Mutating a minibinder against a bacterial DUF4160 protein

Our target was a DUF4160 domain-containing protein from bacteria, with this sequence: MPTVLKVGPYRFFFYAGDRDEPPHIHIEREDKVAKFWLDPVRLQESGGFSRPEIGRLHKLMIEHQDGLRETWDEYFAD

The starting minibinder had this sequence: NKKDKVEHLELDEEGIHGFLFVFEGKEYVVMVSKEEDLKNYDPDKISVITIEEDGGNLLSSEISKKEKKKVLKAFVKLYFKDVKKGKIKPINQ

A model of the two together, with the target as the first chain:
């Protein structure tokens, strides 16, 4: 599970086995893990995060979208 | 029918403020750093997303520029009205 980005208490990552899915990022803090699609950015699974945290995570996803997408594309490039 | 409302959301982070905004029966989360950004309607400094419940899960997505403009106008109006009435605390206090 490569860590793509860390912002404060949040770790952004994806699973090495997810090549066949649309580009996405998991975000974890403690026992909570959310799943966001990257194209476009939208939440798929809130994973125990509350509305205010989802608001913050969504904003972070938008701010880092291009870099996160580039890391995904580079990792799964043949 | 859900009445329009603004509710402050607690965040464990300084320098950013979150609000639940119910408008025309839909839920939005509005994130902003400064009250000045609300007064100026600066869309690049104000985050607006929709939130929906799906069982025990939440879904969120971006909204169009047109919808964001409409939502921000309504949010700002109700926010300052509620601040004046003492229903919510101003961002910079």
């Amino acid at each position: 599970m490569p860590t793509v980005l860390k912002v404060g208490p949040y770790r952004f990552f994806f699973y090495a086995g997810d090549r066949d899915e649309p580009p996405h990022i998991h975000i974890e803090r403690e026992d909570k893990v959310a799943k966001f699609w990257l194209d476009p950015v939208r939440l798929q699974e809130s994973g125990g995060f509350s509305r205010p945290e989802i608001g913050r995570l969504h904003k972070l996803m938008i701010e880092h979208q291009d870099g996160l997408r580039e890391t995904w594309d580079e990792y799964f490039a043949d | 029918n859900k009445k329009d409302k603004v509710e402050h959301l607690e965040l464990d982070e300084e320098g950013i403020h979150g609000f639940l905004f119910v408008f025309e029966g839909k839920e939005y989360v509005v994130m902003v750093s400064k009250e000045e950004d609300l007064k100026n309607y600066d869309p690049d400094k104000i985050s607006v997303i929709t939130i929906e419940e799906d069982g025990g899960n939440l879904l969120s997505s971006e909204i169009s520029k047109k919808e964001k403009k409409k939502v921000l106008k309504a949010f700002v109006k109700l926010y300052f009205k509620d601040v004046k009435k003492g229903k919510i605390k101003p961002i910079n206090q």

All structures and binding effects were predicted by computer, and none was measured.

In the first round, binder leucine 58 went to arginine, and predicted binding dropped sharply. In the parent, meaning the best design so far, Leu58 sat on the fifth strand, hydrogen bonding through its backbone to target Ser46 and resting against Ser46 and Arg51. The variant could not be placed reliably on the target. We can infer that a positive charge beside the target's arginine was a poor substitute for hydrophobic packing.

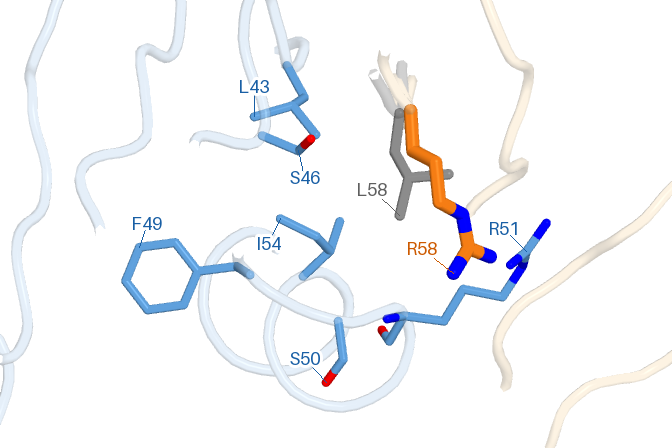
Leucine 58 to arginine is overlaid on the parent's pose, with the old side chain gray, the new one orange, and target residues including Ser46, Arg51 and Ile54 blue. Only one of the repeated predictions is pictured each time, with dashes for its possible hydrogen bonds; the discussion ignores those that don't recur across predictions.

Round two changed serine 47 to phenylalanine, and by the model's reckoning this was a much stronger binder than the parent. On the binder's fourth strand, Ser47 had only grazed target Lys59. The ring lay against His58, Lys59 and Ile62 of the target's helix, probably covering surface that serine was too small to reach. Binder Ile16 and Glu53 lost some packing, while binder Leu58 gained contact with target Ile54. This variant became the parent.

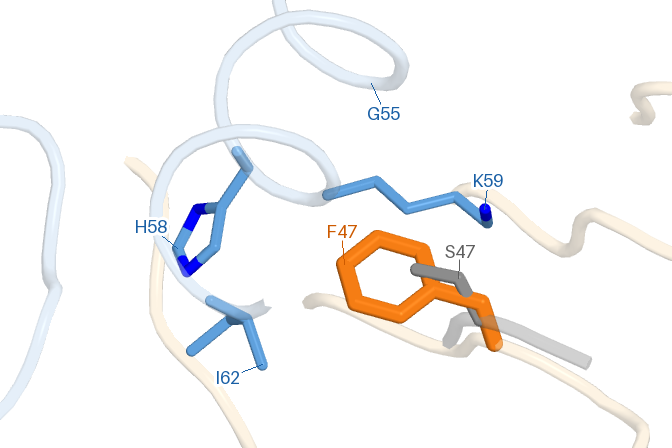
Serine 47 to phenylalanine is shown with target Gly55, His58, Lys59 and Ile62.

Round three combined leucine 11 to phenylalanine, methionine 31 to serine, phenylalanine 47 to serine and serine 61 to glutamine. The prediction classed this mutant as strongly affinity-reducing, so the parent stayed. No dependable complex emerged. Giving up the ring we had just gained was a likely cost, but binder Met31 had also covered target Gly55 and Arg56, and binder Leu11 had touched target Pro52.

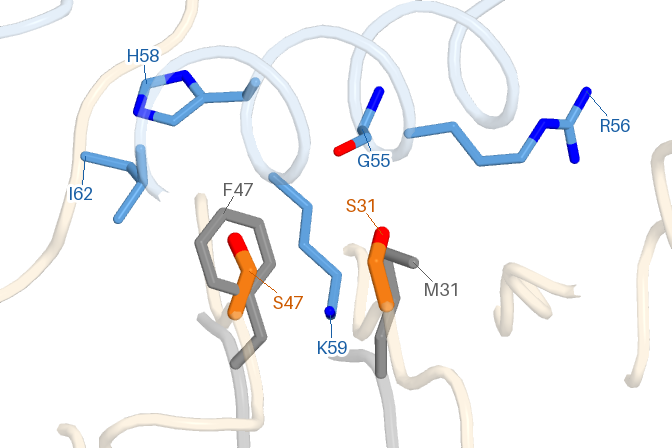
Methionine 31 to serine and phenylalanine 47 to serine appear with target Gly55, Arg56, His58, Lys59 and Ile62.

Round four set isoleucine 49 to valine, leucine 58 to isoleucine, leucine 59 to phenylalanine and serine 61 to glycine against the parent. In predicted binding, the parent kept a large advantage. Its Ile49 had met target Ile54 and His58, its Leu58 had shared that isoleucine, and its Leu59 had lain against target Gln44. The variant's placement was uncertain. Reshaping these side chains may have spoiled the fit, and glycine may have loosened the fifth strand.

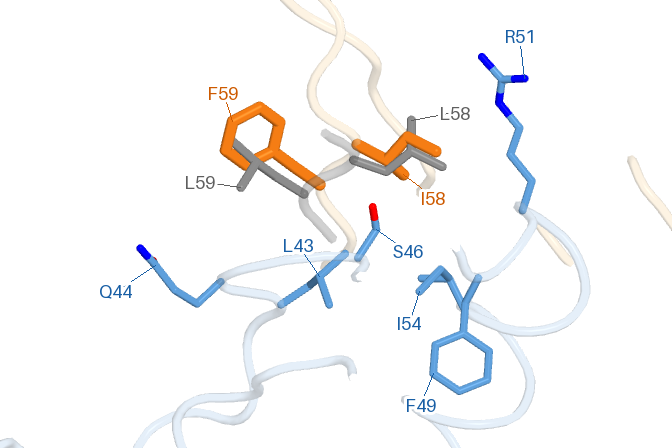
Leucine 58 to isoleucine and leucine 59 to phenylalanine are drawn near target Gln44, Ser46, Arg51 and Ile54.

Next came glutamate 13 to leucine, methionine 31 to phenylalanine, leucine 58 to valine and serine 61 to valine. Given these mutations, computed binding fell steeply. The parent's Glu13, in a loop, had formed a salt bridge with target Arg56, which leucine cannot do. Two packing side chains also changed shape, however, and without a trustworthy structure we could not divide the blame.

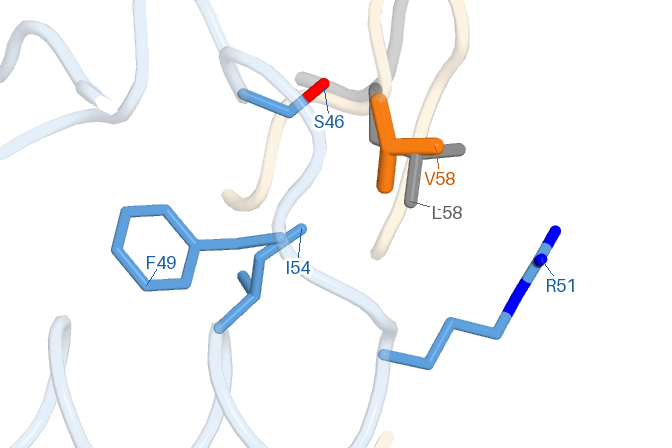
Leucine 58 to valine is overlaid on the parent's pose beside target Ser46, Phe49, Arg51 and Ile54.

Round six brought valine 6 to leucine, glutamate 27 to serine, methionine 31 to serine and glycine 56 to lysine. The model judged this a far weaker binder than the parent and found no convincing position for it. The two serines, both on the third strand, replaced side chains that had paired with target Arg51 and covered target Gly55 and Arg56. Either loss could have mattered.

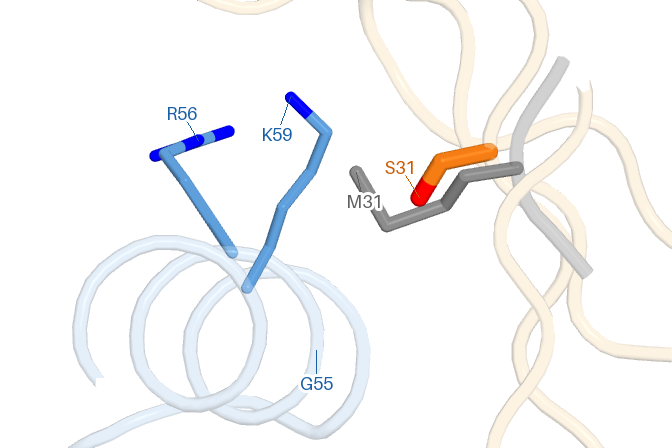
Methionine 31 to serine is shown with target Gly55, Arg56 and Lys59.

The mutant in round seven carried glutamate 10 to aspartate, methionine 31 to serine, valine 48 to isoleucine and aspartate 82 to glutamate, and its predicted class was strongly affinity-reducing. Yet binder Asp10, on the first strand, gained packing against target Pro52 and a salt bridge to Arg56, and binder Glu53 settled against target Arg51. Binder Ser31 lost the methionine's contacts, while the other two mutated positions stayed off the interface. Perhaps the lost packing outweighed these particular gains, but the contacts did not settle it.

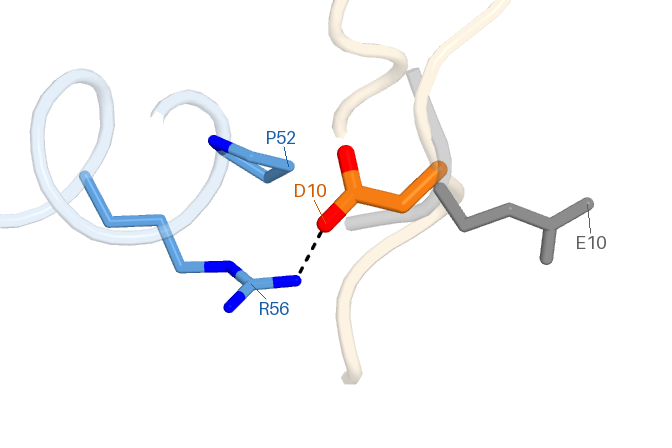
Glutamate 10 to aspartate appears beside target Pro52 and Arg56.

Round eight compared glutamate 10 to methionine, phenylalanine 47 to aspartate, glutamate 53 to proline and asparagine 57 to histidine with the parent. Modelled binding favored the parent by a wide margin, and the variant had no reliable placement. Besides the ring, it gave up the glutamate that bridged to target Arg51 and the asparagine that hydrogen bonded to target Gln44 and Ser46. Proline may also have distorted the fourth strand.

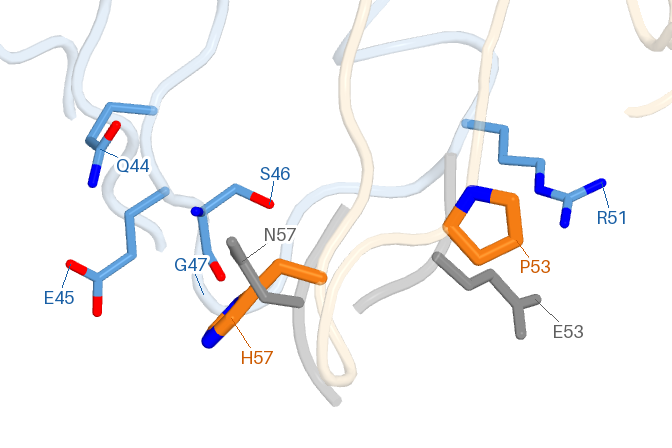
Asparagine 57 to histidine and glutamate 53 to proline are drawn with target Gln44, Glu45, Ser46 and Arg51.

With glutamate 13 to aspartate, phenylalanine 47 to glutamate, glycine 56 to histidine and serine 61 to glutamine in round nine, expected binding dropped a long way. You might imagine binder Glu47 pairing with target Lys59, but no credible complex supported that. The result fitted a preference for nonpolar bulk there, although shortening binder Glu13 could also have strained its bridge to target Arg56.

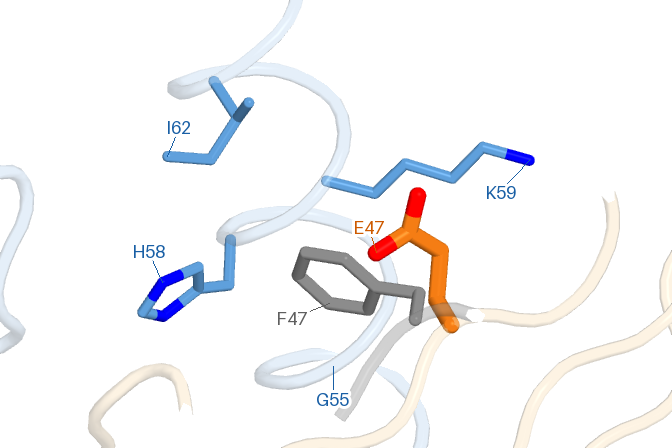
Phenylalanine 47 to glutamate is shown with target Gly55, His58, Lys59 and Ile62.

Round ten made glutamate 27 to serine, valine 30 to isoleucine, lysine 45 to glutamate and phenylalanine 80 to lysine. By the model's estimate, this variant bound much more weakly than the parent. Binder Ser27 lost the salt bridge and packing with target Arg51, and binder Leu58 slipped off target Ile54. The other mutated positions had no lasting target contact, though lysine in place of phenylalanine in the second helix might have unsettled the binder's fold.

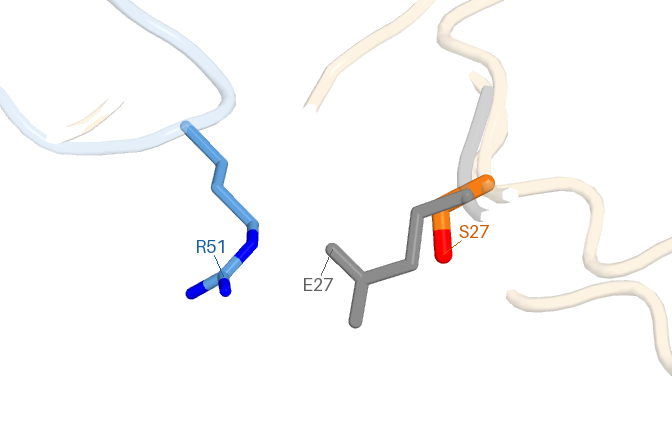
Glutamate 27 to serine appears with target Arg51.

Round eleven joined valine 22 to glutamate, methionine 31 to serine, isoleucine 46 to threonine and isoleucine 49 to valine. This set was predicted to be heavily affinity-reducing. Binder Val49 still reached target His58 but no longer Ile54, and binder Ser31 dropped out of the interface. A new contact between binder Leu20 and target Arg51 apparently could not make up for trimming so much hydrophobic surface.

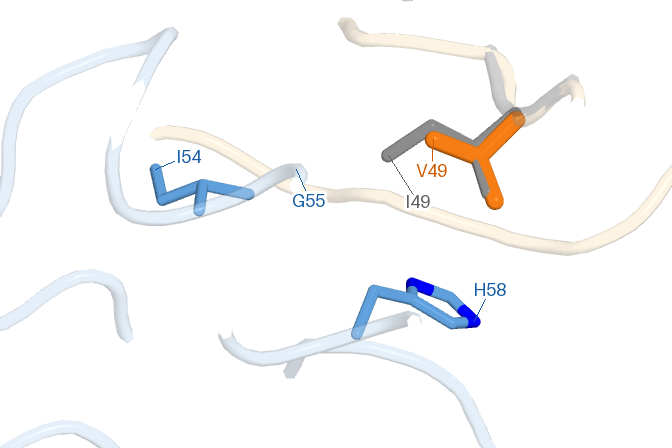
Isoleucine 49 to valine is drawn beside target Ile54, Gly55 and His58.

Round twelve tested leucine 58 to glutamine alone, and the predicted binding advantage went overwhelmingly to the parent. The model could not settle on a bound arrangement. Glutamine is neutral, so charge repulsion could not be the whole story at this position. More likely, the patch formed by target Ser46, Arg51 and Ile54 needed a well-fitting stretch of hydrocarbon.

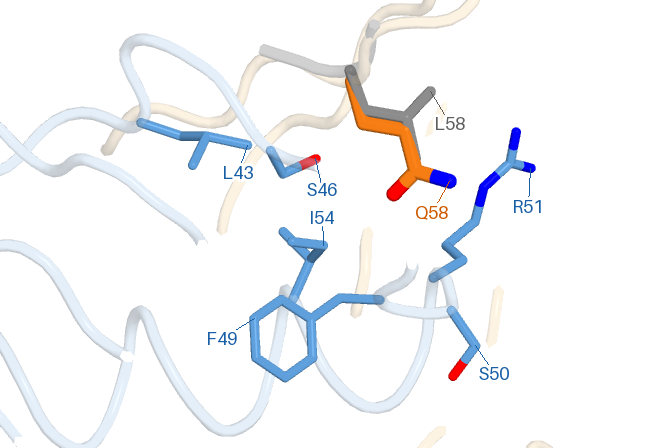
Leucine 58 to glutamine is shown near target Ser46, Phe49, Arg51 and Ile54.

Round thirteen introduced methionine 31 to serine, isoleucine 49 to leucine, glycine 56 to asparagine and serine 60 to threonine. Predicted binding fell far below the parent's. Binder Ser60 had tied the fifth strand to target Leu43, backbone to backbone, while also hydrogen bonding to target His58. Threonine's extra methyl group may have crowded that junction, but the variant's geometry was unresolved and the other mutations could have contributed.

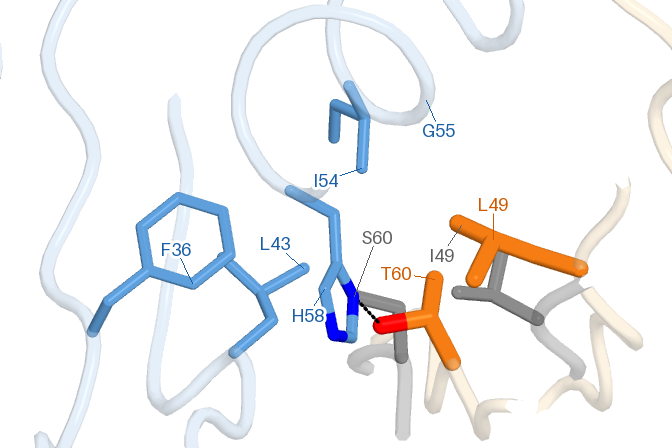
Serine 60 to threonine and isoleucine 49 to leucine appear with target Phe36, Leu43, Ile54 and His58.

Round fourteen changed only serine 60 to glutamate, which the model reckoned a far weaker binder than the parent. Again it offered no secure placement, but this time the cost belonged to one position. A long, charged side chain probably could not fit where the small serine had nestled against target Leu43 and bonded to His58.

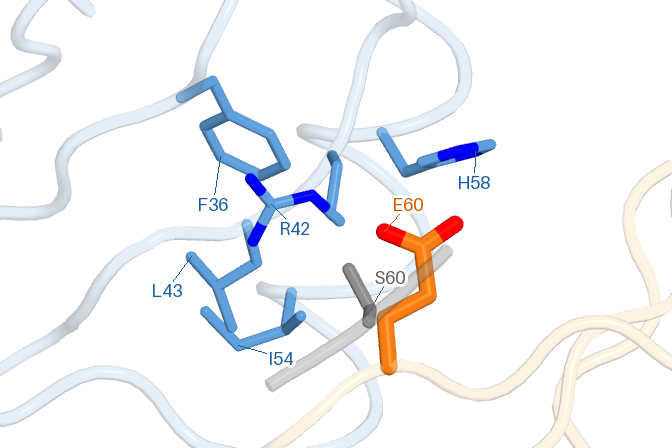
Serine 60 to glutamate is drawn among target Phe36, Arg42, Leu43, Ile54 and His58.

In round fifteen the mutation was leucine 58 to lysine, and the computed verdict was affinity-reducing, though less severely than with glutamine. Binder Lys58 kept the backbone hydrogen bond to target Ser46 and still leaned on Arg51 and Ile54, but it brought its positive charge close to that arginine. Its methylene groups seem to have partly stood in for leucine, at the price of repulsion. The contacts did not explain why arginine had fared worse.

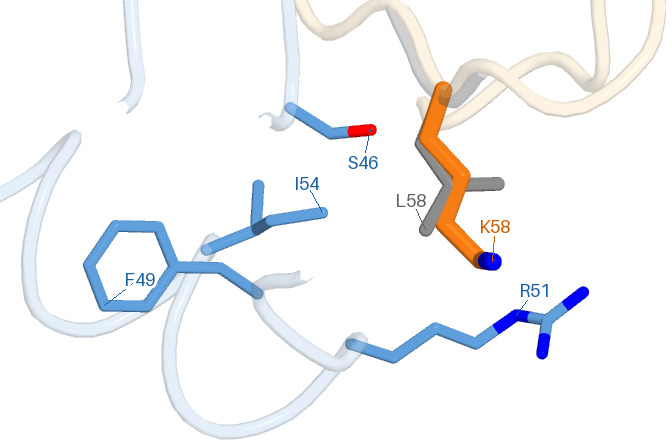
Leucine 58 to lysine is shown with target Ser46, Phe49, Arg51 and Ile54.

Round sixteen put glutamate 13 to phenylalanine up against the parent, which held a large lead in predicted binding. The new ring in the binder's loop did rest against target Arg56, but the salt bridge was gone. This suggested that the position was valuable for its charge, and that aromatic contact could not replace it.

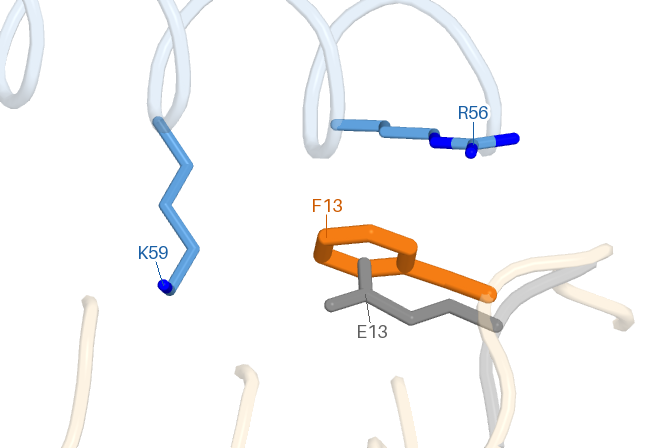
Glutamate 13 to phenylalanine appears beside target Arg56 and Lys59.

Round seventeen combined glycine 18 to arginine, methionine 31 to serine, threonine 50 to leucine and isoleucine 88 to leucine. Predicted binding rose, and the variant became the parent. On the binder's second strand, where glycine had made no lasting contact, Arg18 stretched across target Pro52 and Arg56. Binder Val29 also gained packing against target Arg51, while binder Ser31, Leu50 and Leu88 stayed off the interface. Every earlier variant with Ser31 had lost, so the arginine may have replaced the packing that methionine supplied. No variant isolated it, though, and the credit belonged to the set.

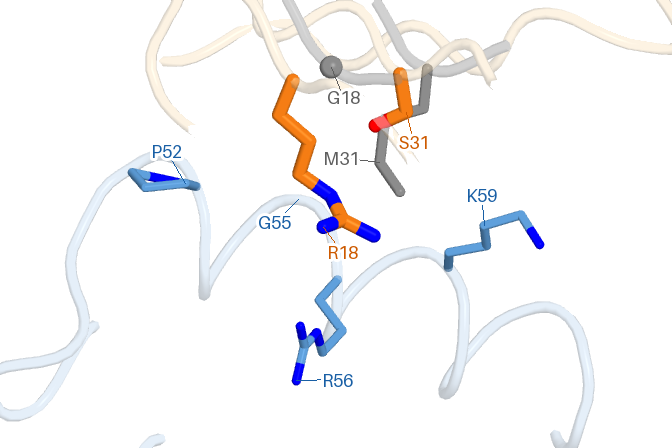
Glycine 18 to arginine and methionine 31 to serine are drawn with target Pro52, Gly55, Arg56 and Lys59.

That design was the best overall, carrying those four mutations together with serine 47 to phenylalanine. Its interface was modelled with confidence, and it was predicted to bind far better than the starting design.

Its sequence was: NKKDKVEHLELDEEGIHRFLFVFEGKEYVVSVSKEEDLKNYDPDKIFVILIEEDGGNLLSSEISKKEKKKVLKAFVKLYFKDVKKGKLKPINQ

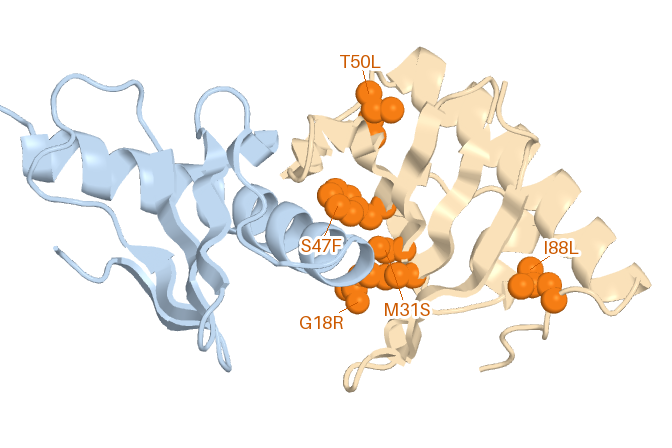
The whole final complex shows the target in pale blue, the binder in pale orange, and side chains that differ from the start as orange spheres.

So what did this target want from a binder? Along its helix, the predictions favored nonpolar bulk: an aromatic ring at binder position 47 against target His58, Lys59 and Ile62, with binder Ile49 nearby on target Ile54 and His58. Beside target Leu43 through Ser46, they favored a hydrogen-bonded binder strand running from Asn57 to Ser60, with the clearest evidence for leucine at 58 and a small serine at 60.

Around the target's arginines, the predictions favored keeping acidic partners, with binder Glu13 facing target Arg56 and, less certainly, binder Glu27 and Glu53 facing target Arg51. They also appeared to favor a long side chain packed against target Arg56, whether binder Met31 or Arg18. The things to avoid were polar or positive replacements for binder Leu58, a long acid in place of Ser60, loss of the Phe47 ring, and trading the charge of Glu13 for hydrophobic contact.